Designing an antibody Fv against a Cro/Cl family transcriptional regulator

The target is a Cro/Cl family transcriptional regulator from Pseudomonadota.

Target sequence: MSNVNQVIDKAVSIVGSKSALANKLNITKQAVHNWYLASKVPAERCLEIEELTNGAVTCEQLRPDLNWSILRSTSDA

Starting Fv, numbered sequentially along each chain: VH: QVQLVESGPGRVKPSQTLSLTCTVSGDSISSTGYRWNWIRQPAGKELEWIGRISVADVTKYNPSLKSRVTISVDRSKNEFSLTLNSVTAADTAVYFCGRGDMDNSRLYWGQGTLVTVSS VL: AIQMTQSPSTLSASVGDRVTITCRASQDVGDDLAWYQQKPGKAPKLLIYDITNLESGVPTRFSGSGSGTEFTLTISSLQPDDFASYYCQQEYEGTTFGRGTKVEIK

Predicted starting complex, target first:
């Protein structure tokens, strides 16, 4: 089990279901399923997921390969 | 082959705490893709979902019970538990544990255990 | 919370009858809808998941249909083993069960 898939599971669990997450993001349930298959969440979705989970799932957790520091400049000071 | 077995006291006195344990065998409670549920059914009445716990200890509870309910996991024993505080006769029911699948709407049920709240 | 309104509450039928049970959700639940059969003293048994998918080992006389907020369980030709209570369940957000439909012998 990959760390990213655990993070996606956490986000799905907080929102309610894969269907509920897909609906809130205005994407298909298949798109969410494809994230599991690829073990990768598109960068553009990470901010929306962080907001939907009230910060419980962060962009850094979803895409640790990307630099999110510009989003944190005021909170990392 | 997954198996879910509920255990706990069959009788609890009013105002006390009901505690139940679900022992999971044939699968790991730490596996991703599953949610671990408690459901109850008073005799001749509706099925009532109590709540669930999933990966990273994310819980979700029935709002009507939320103030009295705790669900937790003991990964070393491959178990999850229900605590229901301040019970009354209305809490008399058969209690089921269940494994829910995050990919679909399946719920795999344990056999159930009767809990009677009486003096 | 999502409410599931199930009808009828009781249904009298004979062996061979076509039986239809309806469940209406208070909001769109996508395809996160399941149907269960429950006999007295037993745990519910899964029949249909994701609206239309027949669980392994369930007879093909059972079928599910619907979308969004309205769902139907159909038994095409009722058999003696089918006299039981039936429940719908949504899993879209939390879990809610319908109040059940008892299918009784006429």
């Amino acid at each position: 089990m990959s760390n990213v898939n655990q993070v996606i599971d956490k986000a799905v669990s907080i929102v309610g279901s894969k269907s509920a997450l897909a609906n809130k993001l205005n994407i298909t349930k298949q798109a969410v399923h494809n994230w599991y298959l690829a073990s990768k969440v598109p960068a553009e979705r990470c901010l929306e997921i962080e907001e939907l989970t009230n910060g419980a799932v962060t962009c850094e957790q979803l895409r640790p390969d990307l630099n999110w520091s510009i989003l944190r400049s005021t909170s990392d000071a | 082959q997954v198996q879910l077995v509920e255990s706990g006291p069959g009788r609890v006195k009013p105002s006390q705490t009901l505690s139940l344990t679900c022992t999971v065998s044939g699968d790991s409670i730490s596996s991703t893709g599953y949610r671990w549920n408690w459901i109850r059914q008073p005799a001749g009445k509706e099925l009532e979902w109590i709540g669930r716990i999933s990966v990273a200890d994310v819980t979700k509870y029935n709002p009507s019970l939320k103030s009295r309910v705790t669900i937790s996991v003991d990964r070393s024993k491959n178990e999850f538990s229900l605590t229901l505080n301040s019970v009354t006769a209305a809490d008399t029911a058969v209690y089921f544990c269940g494994r829910g699948d995050m990919d679909n709407s399946r719920l795999y049920w344990g056999q159930g255990t009767l809990v009677t709240v009486s003096s | 919370a999502i409410q599931m309104t199930q009808s009828p509450s009781t249904l009298s039928a004979s062996v061979g009858d076509r039986v239809t049970i309806t469940c209406r959700a208070s909001q769109d639940v996508g395809d996160d809808l399941a149907w269960y059969q429950q006999k007295p003293g037993k745990a519910p048994k899964l029949l249909i998941y994701d609206i239309t998918n027949l669980e392994s080992g369930v007879p093909t006389r059972f079928s599910g249909s619907g979308s969004g907020t309205e769902f139907t369980l159909t038994i095409s030709s009722l058999q003696p083993d089918d006299f039981a209570s039936y429940y719908c369940q949504q899993e879209y957000e939390g879990t809610t069960f319908g109040r059940g439909t008892k299918v009784e012998i006429k």

All structures here are computed, so every effect on binding is a prediction rather than a measurement.

Problem. Light-chain Y92 lies against target S19 and A20, hydrogen bonds to N23, and bonds through its backbone to S17. How would Y to G at position 92 change the interaction?

Solution. It is predicted to weaken it, so the starting design remains our baseline. Glycine only grazes target G16 and S17. Light-chain D50 gains a salt bridge to target K29, but that apparently cannot make up for the missing ring and hydroxyl.

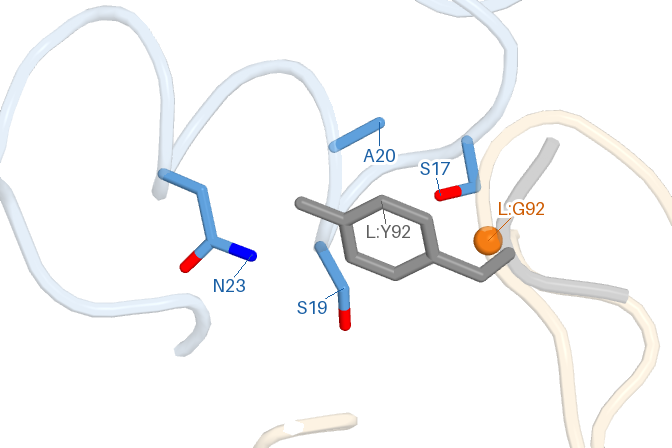
Light-chain Y to G at position 92, with the old side chain gray, the new one orange, and target S17, S19, A20 and N23 blue. Only one of the repeated predictions is pictured each time, with dashes for its possible hydrogen bonds; a bond that most other predictions lack is treated as absent in the text.

Problem. Light-chain E91 just brushes target G16 and S17. Does the variant with E to R at position 91 lose affinity?

Solution. No, it gains predicted affinity and becomes the baseline. The arginine itself hardly reaches target S17, so the benefit is probably indirect. Heavy-chain T32 now meets target D9, while heavy-chain R35 trades its hydrogen bond to the target G16 backbone for a salt bridge with D9 and a hydrogen bond to S13.

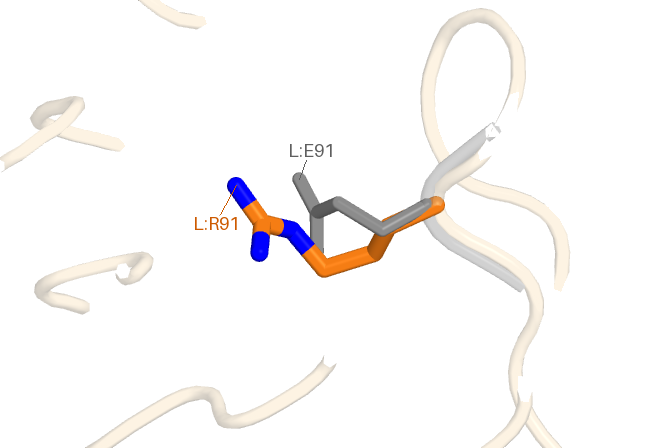
Light-chain E to R at position 91, with no target residue near enough to draw.

Problem. Heavy-chain V58 rests on target S13 and I14. Does V to Y at position 58 leave binding unchanged?

Solution. No, predicted binding drops sharply, and we keep valine. The variant cannot be placed reliably on the target, leaving no contacts to interpret. Perhaps the ring is too large for the space beside this helix end.

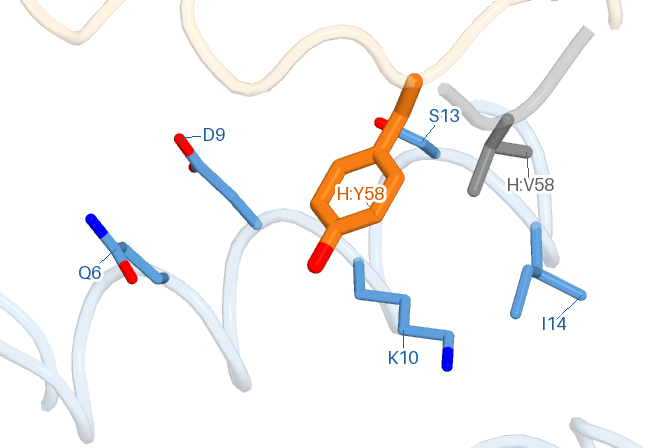
Heavy-chain V to Y at position 58, with target Q6, D9, K10, S13 and I14.

Problem. Heavy-chain S54 hydrogen bonds to target S13. With S to A at position 54, would the antibody lose grip?

Solution. No, its grip is expected to tighten, and this becomes the baseline. Alanine makes only glancing contact with target S13, and heavy-chain R52 loses its bond to the target G16 backbone. In exchange, heavy-chain V55 settles against target D9 and K10, and the heavy-chain G33 backbone bonds to D9. The smaller side chain may let these loops sit closer to the helix.

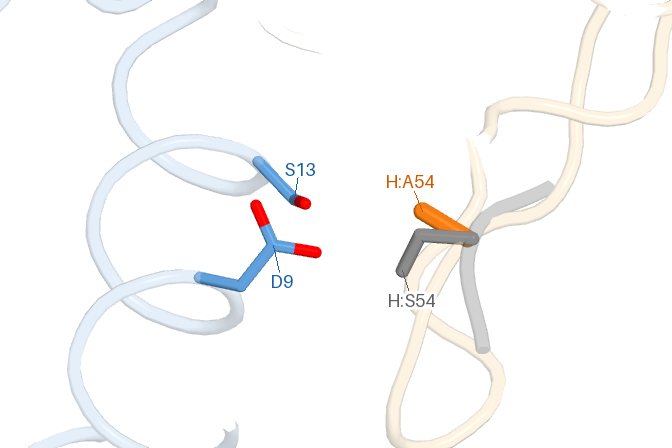
Heavy-chain S to A at position 54, with target D9 and S13.

Problem. In this baseline, heavy-chain M102 leans on target K18 and Y36. How would M to F at position 102 change the interaction?

Solution. It likely wouldn't change it, according to the prediction, so the baseline stands. Phenylalanine keeps both contacts and adds target V12. Heavy-chain T32 reaches target Y36, and heavy-chain R52 regains its bond to the target G16 backbone. The contacts do not explain why these additions bring no gain.

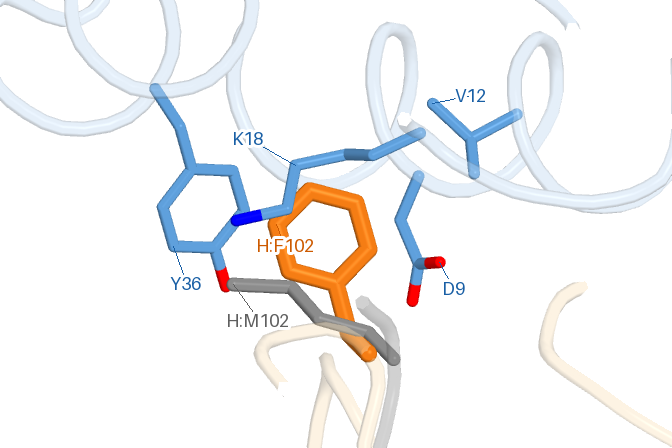
Heavy-chain M to F at position 102, with target D9, V12, K18 and Y36.

Problem. Heavy-chain T32 touches target D9, and heavy-chain M102 touches target K18 and Y36. Does a variant combining T to I at position 32 with M to F at position 102 lose affinity?

Solution. No, it gains computed affinity, and both substitutions enter the baseline. I32 spreads across target M1, Q6, D9 and Y36. F102 lies against target H33 and Y36 and makes a backbone hydrogen bond to K18. Since phenylalanine alone makes little difference, the larger nonpolar surface of isoleucine probably matters, though it may need phenylalanine as a partner.

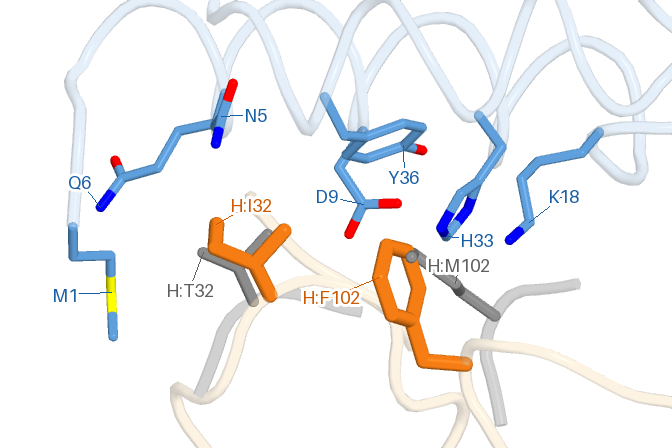
Heavy-chain T to I at position 32 and M to F at position 102, with target M1, Q6, D9, K18, H33 and Y36.

Problem. Heavy-chain S31 has no lasting contact with the target, while heavy-chain A56 touches target K10. Do S to G at position 31 and A to F at position 56 together leave binding unchanged?

Solution. Yes, predicted binding is about the same, and neither is kept. G31 stays out of contact, and F56 touches target Q6 as well as K10. There seems to be room for a ring, although the two effects cannot be separated.

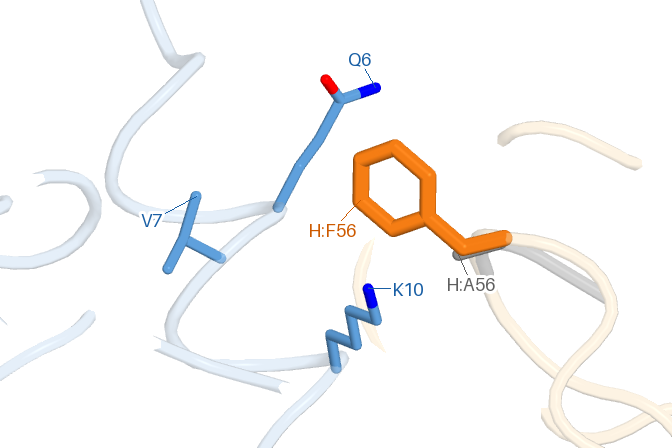
Heavy-chain A to F at position 56, with target Q6, V7 and K10.

Problem. Heavy-chain A54 lightly touches target S13. With A to F at position 54, would the antibody lose grip?

Solution. Yes, its modelled grip would loosen greatly, so alanine stays. No dependable bound arrangement emerges. Given that alanine also outperforms serine, a reasonable inference is that this position has very little room.

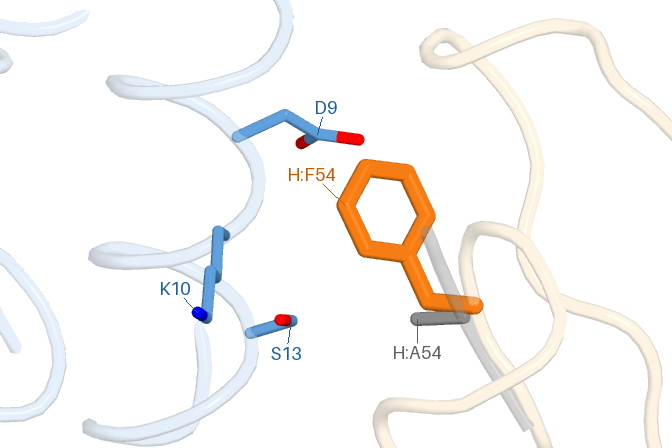
Heavy-chain A to F at position 54, laid onto the earlier design's pose, with target D9, K10 and S13.

Problem. Heavy-chain S30 makes no consistent contact with the target. How would S to R at position 30 change the interaction?

Solution. Little change is predicted, and the baseline keeps serine. Arginine finds no stable partner on the target either, presumably because this position lies outside the binding surface.

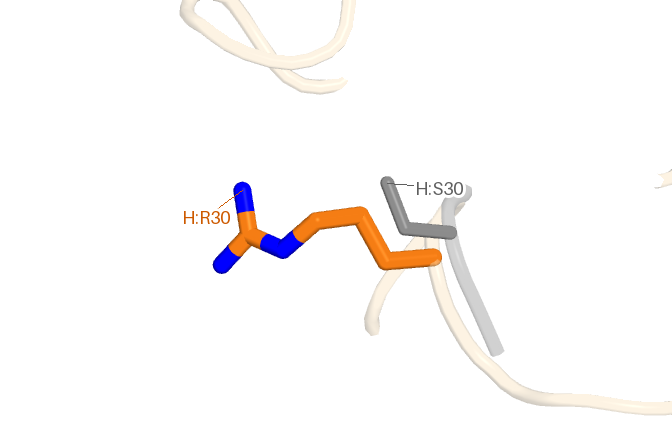
Heavy-chain S to R at position 30, with no target residue near enough to draw.

Problem. Light-chain D31 forms a salt bridge with target K29. Does the variant with D to G at position 31 lose affinity?

Solution. No, predicted affinity is roughly preserved, and the baseline stays as it is. Glycine gives up the contact. Light-chain D32 also pairs with target K29, which may make a second acidic partner dispensable.

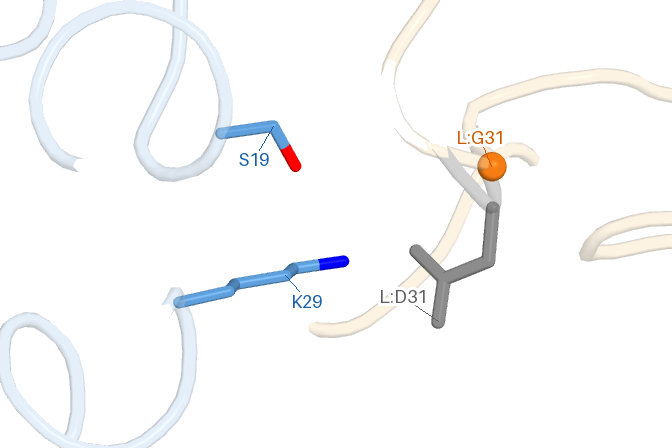
Light-chain D to G at position 31, with target S19 and K29.

Problem. Heavy-chain I32 covers target M1, Q6, D9 and Y36. Heavy-chain R52 rests on target S13 and hydrogen bonds to the backbones of S13 and G16. Do I to S at position 32 and R to T at position 52 together leave binding unchanged?

Solution. No, computed binding falls steeply, and both are discarded. S32 only skims target D9, and T52 loses touch with the target. Heavy-chain G33 and R35 lose their bonds to target D9, and R35 comes away from target S13, although heavy-chain F102 picks up target D9 and V12. Shortening both side chains probably removes support along the helix, but we cannot apportion the blame.

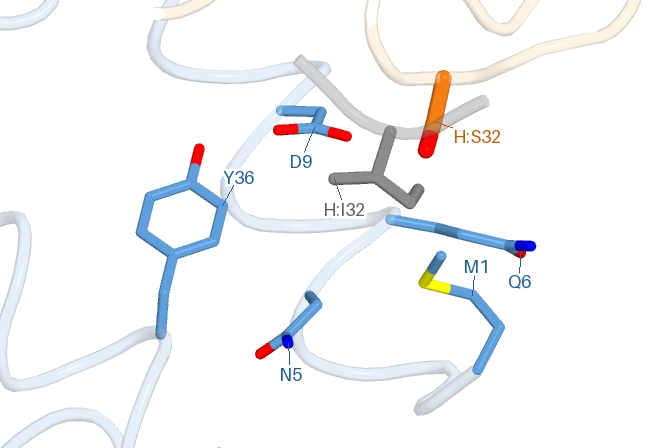
Heavy-chain I to S at position 32, with target M1, N5, Q6, D9 and Y36.

Problem. Return to heavy-chain S30, which has no regular partner on the target. With S to Q at position 30, would the antibody lose grip?

Solution. No, its grip is expected to stay about the same, and serine remains. Like arginine, glutamine does not engage the target, again suggesting a peripheral position.

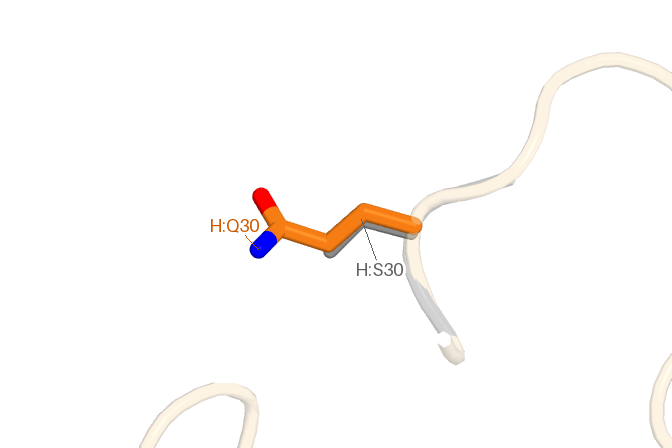
Heavy-chain S to Q at position 30, with no target residue near enough to draw.

Problem. Heavy-chain V55 sits against target D9 and K10. How would V to I at position 55 change the interaction?

Solution. It likely wouldn't change predicted binding, so valine stays. Isoleucine holds both contacts and extends to target Q6. Its extra carbon may bury too little surface to matter.

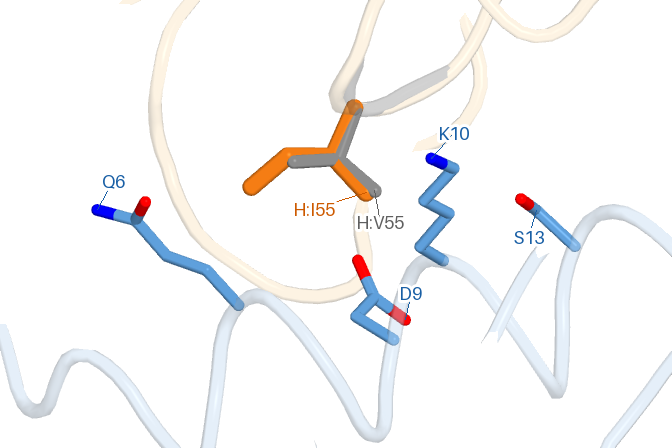
Heavy-chain V to I at position 55, with target Q6, D9, K10 and S13.

Problem. Heavy-chain R35 forms a salt bridge with target D9 and lies against S13. Does the variant with R to Y at position 35 lose affinity?

Solution. Yes, much predicted affinity is lost, and we retain arginine. Tyrosine still touches target S13 and bonds to the G16 backbone, but has no charge to offer D9. Heavy-chain I32 loses target D9 and Y36. Heavy-chain F102 gains target D9 and V12 but loses its bond to K18, and light-chain D32 gains a bond to target S17. The missing salt bridge and disturbed packing probably outweigh the additions.

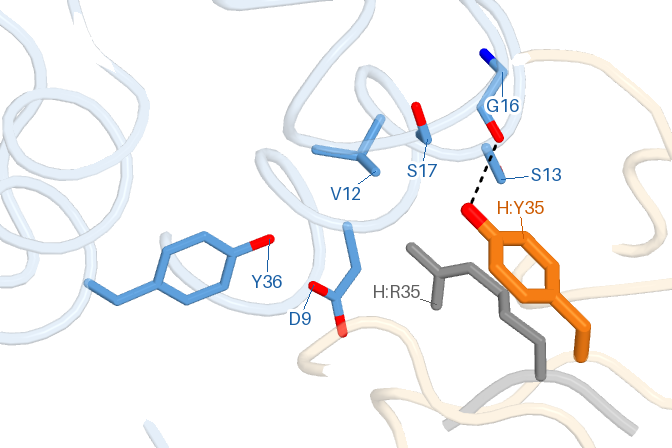
Heavy-chain R to Y at position 35, with target D9, V12, S13, G16, S17 and Y36.

Problem. Heavy-chain R35 engages target D9 and S13, and heavy-chain A54 grazes that same S13. Do R to K at position 35 and A to I at position 54 together leave binding unchanged?

Solution. No, modelled binding goes far down, and neither is adopted. The complex is too uncertain to read contacts from. Isoleucine may crowd position 54, as phenylalanine seems to, and lysine keeps the charge without arginine's reach or hydrogen-bonding geometry. Either or both could be responsible.

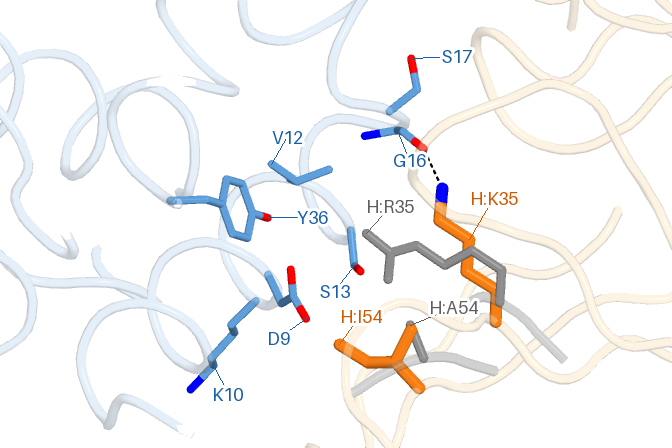
Heavy-chain R to K at position 35 and A to I at position 54, with target D9, K10, V12, S13 and G16.

Problem. Heavy-chain G33 hydrogen bonds through its backbone to target D9. With G to Q at position 33, would the antibody lose grip?

Solution. Yes, its predicted grip would loosen greatly, so glycine stays. Glutamine makes no lasting contact with the target. Heavy-chain I32 loses target Q6, heavy-chain V55 loses target K10, and heavy-chain R35 swaps packing against target S13 for a hydrogen bond. Glycine probably permits a loop shape or close approach that glutamine obstructs.

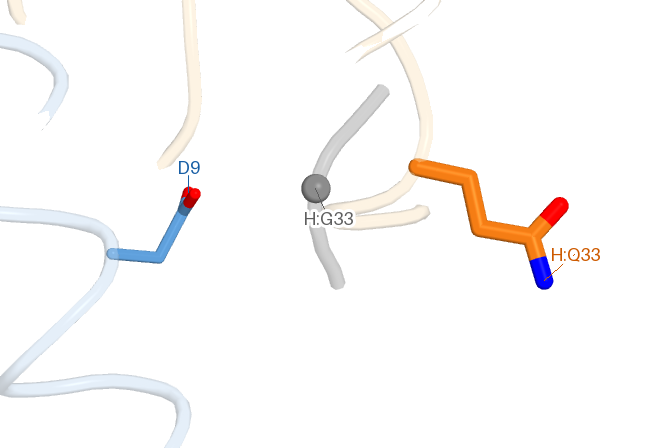
Heavy-chain G to Q at position 33, with target D9.

The best design overall carries light-chain E to R at position 91, together with heavy-chain T to I at position 32, S to A at position 54 and M to F at position 102. It is predicted to bind far better than the starting design, and its interface is modelled with confidence.

Final Fv: VH: QVQLVESGPGRVKPSQTLSLTCTVSGDSISSIGYRWNWIRQPAGKELEWIGRIAVADVTKYNPSLKSRVTISVDRSKNEFSLTLNSVTAADTAVYFCGRGDFDNSRLYWGQGTLVTVSS VL: AIQMTQSPSTLSASVGDRVTITCRASQDVGDDLAWYQQKPGKAPKLLIYDITNLESGVPTRFSGSGSGTEFTLTISSLQPDDFASYYCQQRYEGTTFGRGTKVEIK

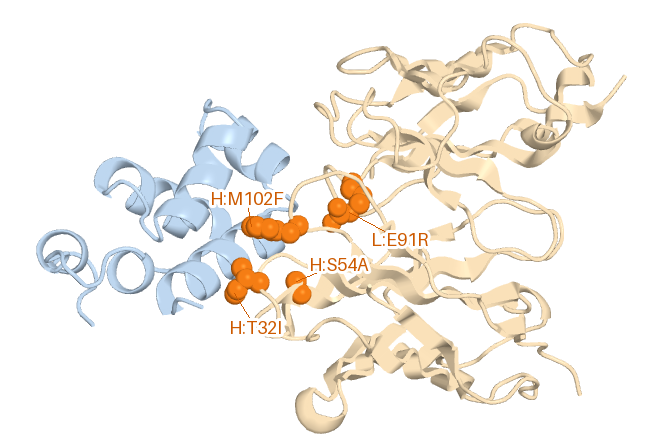
The whole final complex, with the target pale blue, the binder pale orange, and side chains that differ from the start as orange spheres.

What, then, does this target want? The predictions favor a close heavy-chain fit along the helix bearing target D9 and S13. On the heavy chain, that means glycine at 33 for its backbone bond, arginine at 35 for the salt bridge, and nonpolar I32 paired with F102 around target Y36. It also means compact side chains at heavy-chain 54 and 58, with valine or isoleucine at 55. Heavy-chain R52 bonds to the target backbone at the helix end and seems worth keeping, though it is never changed alone.

Farther along, the predictions favor light-chain Y92 over glycine against target S19 and A20. Heavy-chain D103 and light-chain D32 supply acidic partners for target K18 and K29, respectively, and heavy-chain K60 bonds to the target I14 backbone, although none of these three is varied. Heavy-chain 30, 31 and 56 and light-chain 31 accept the substitutions tried with little predicted effect. Above all, the predictions favor avoiding bulky side chains at heavy-chain 33, 54 and 58, and preserving the charge pair with target D9.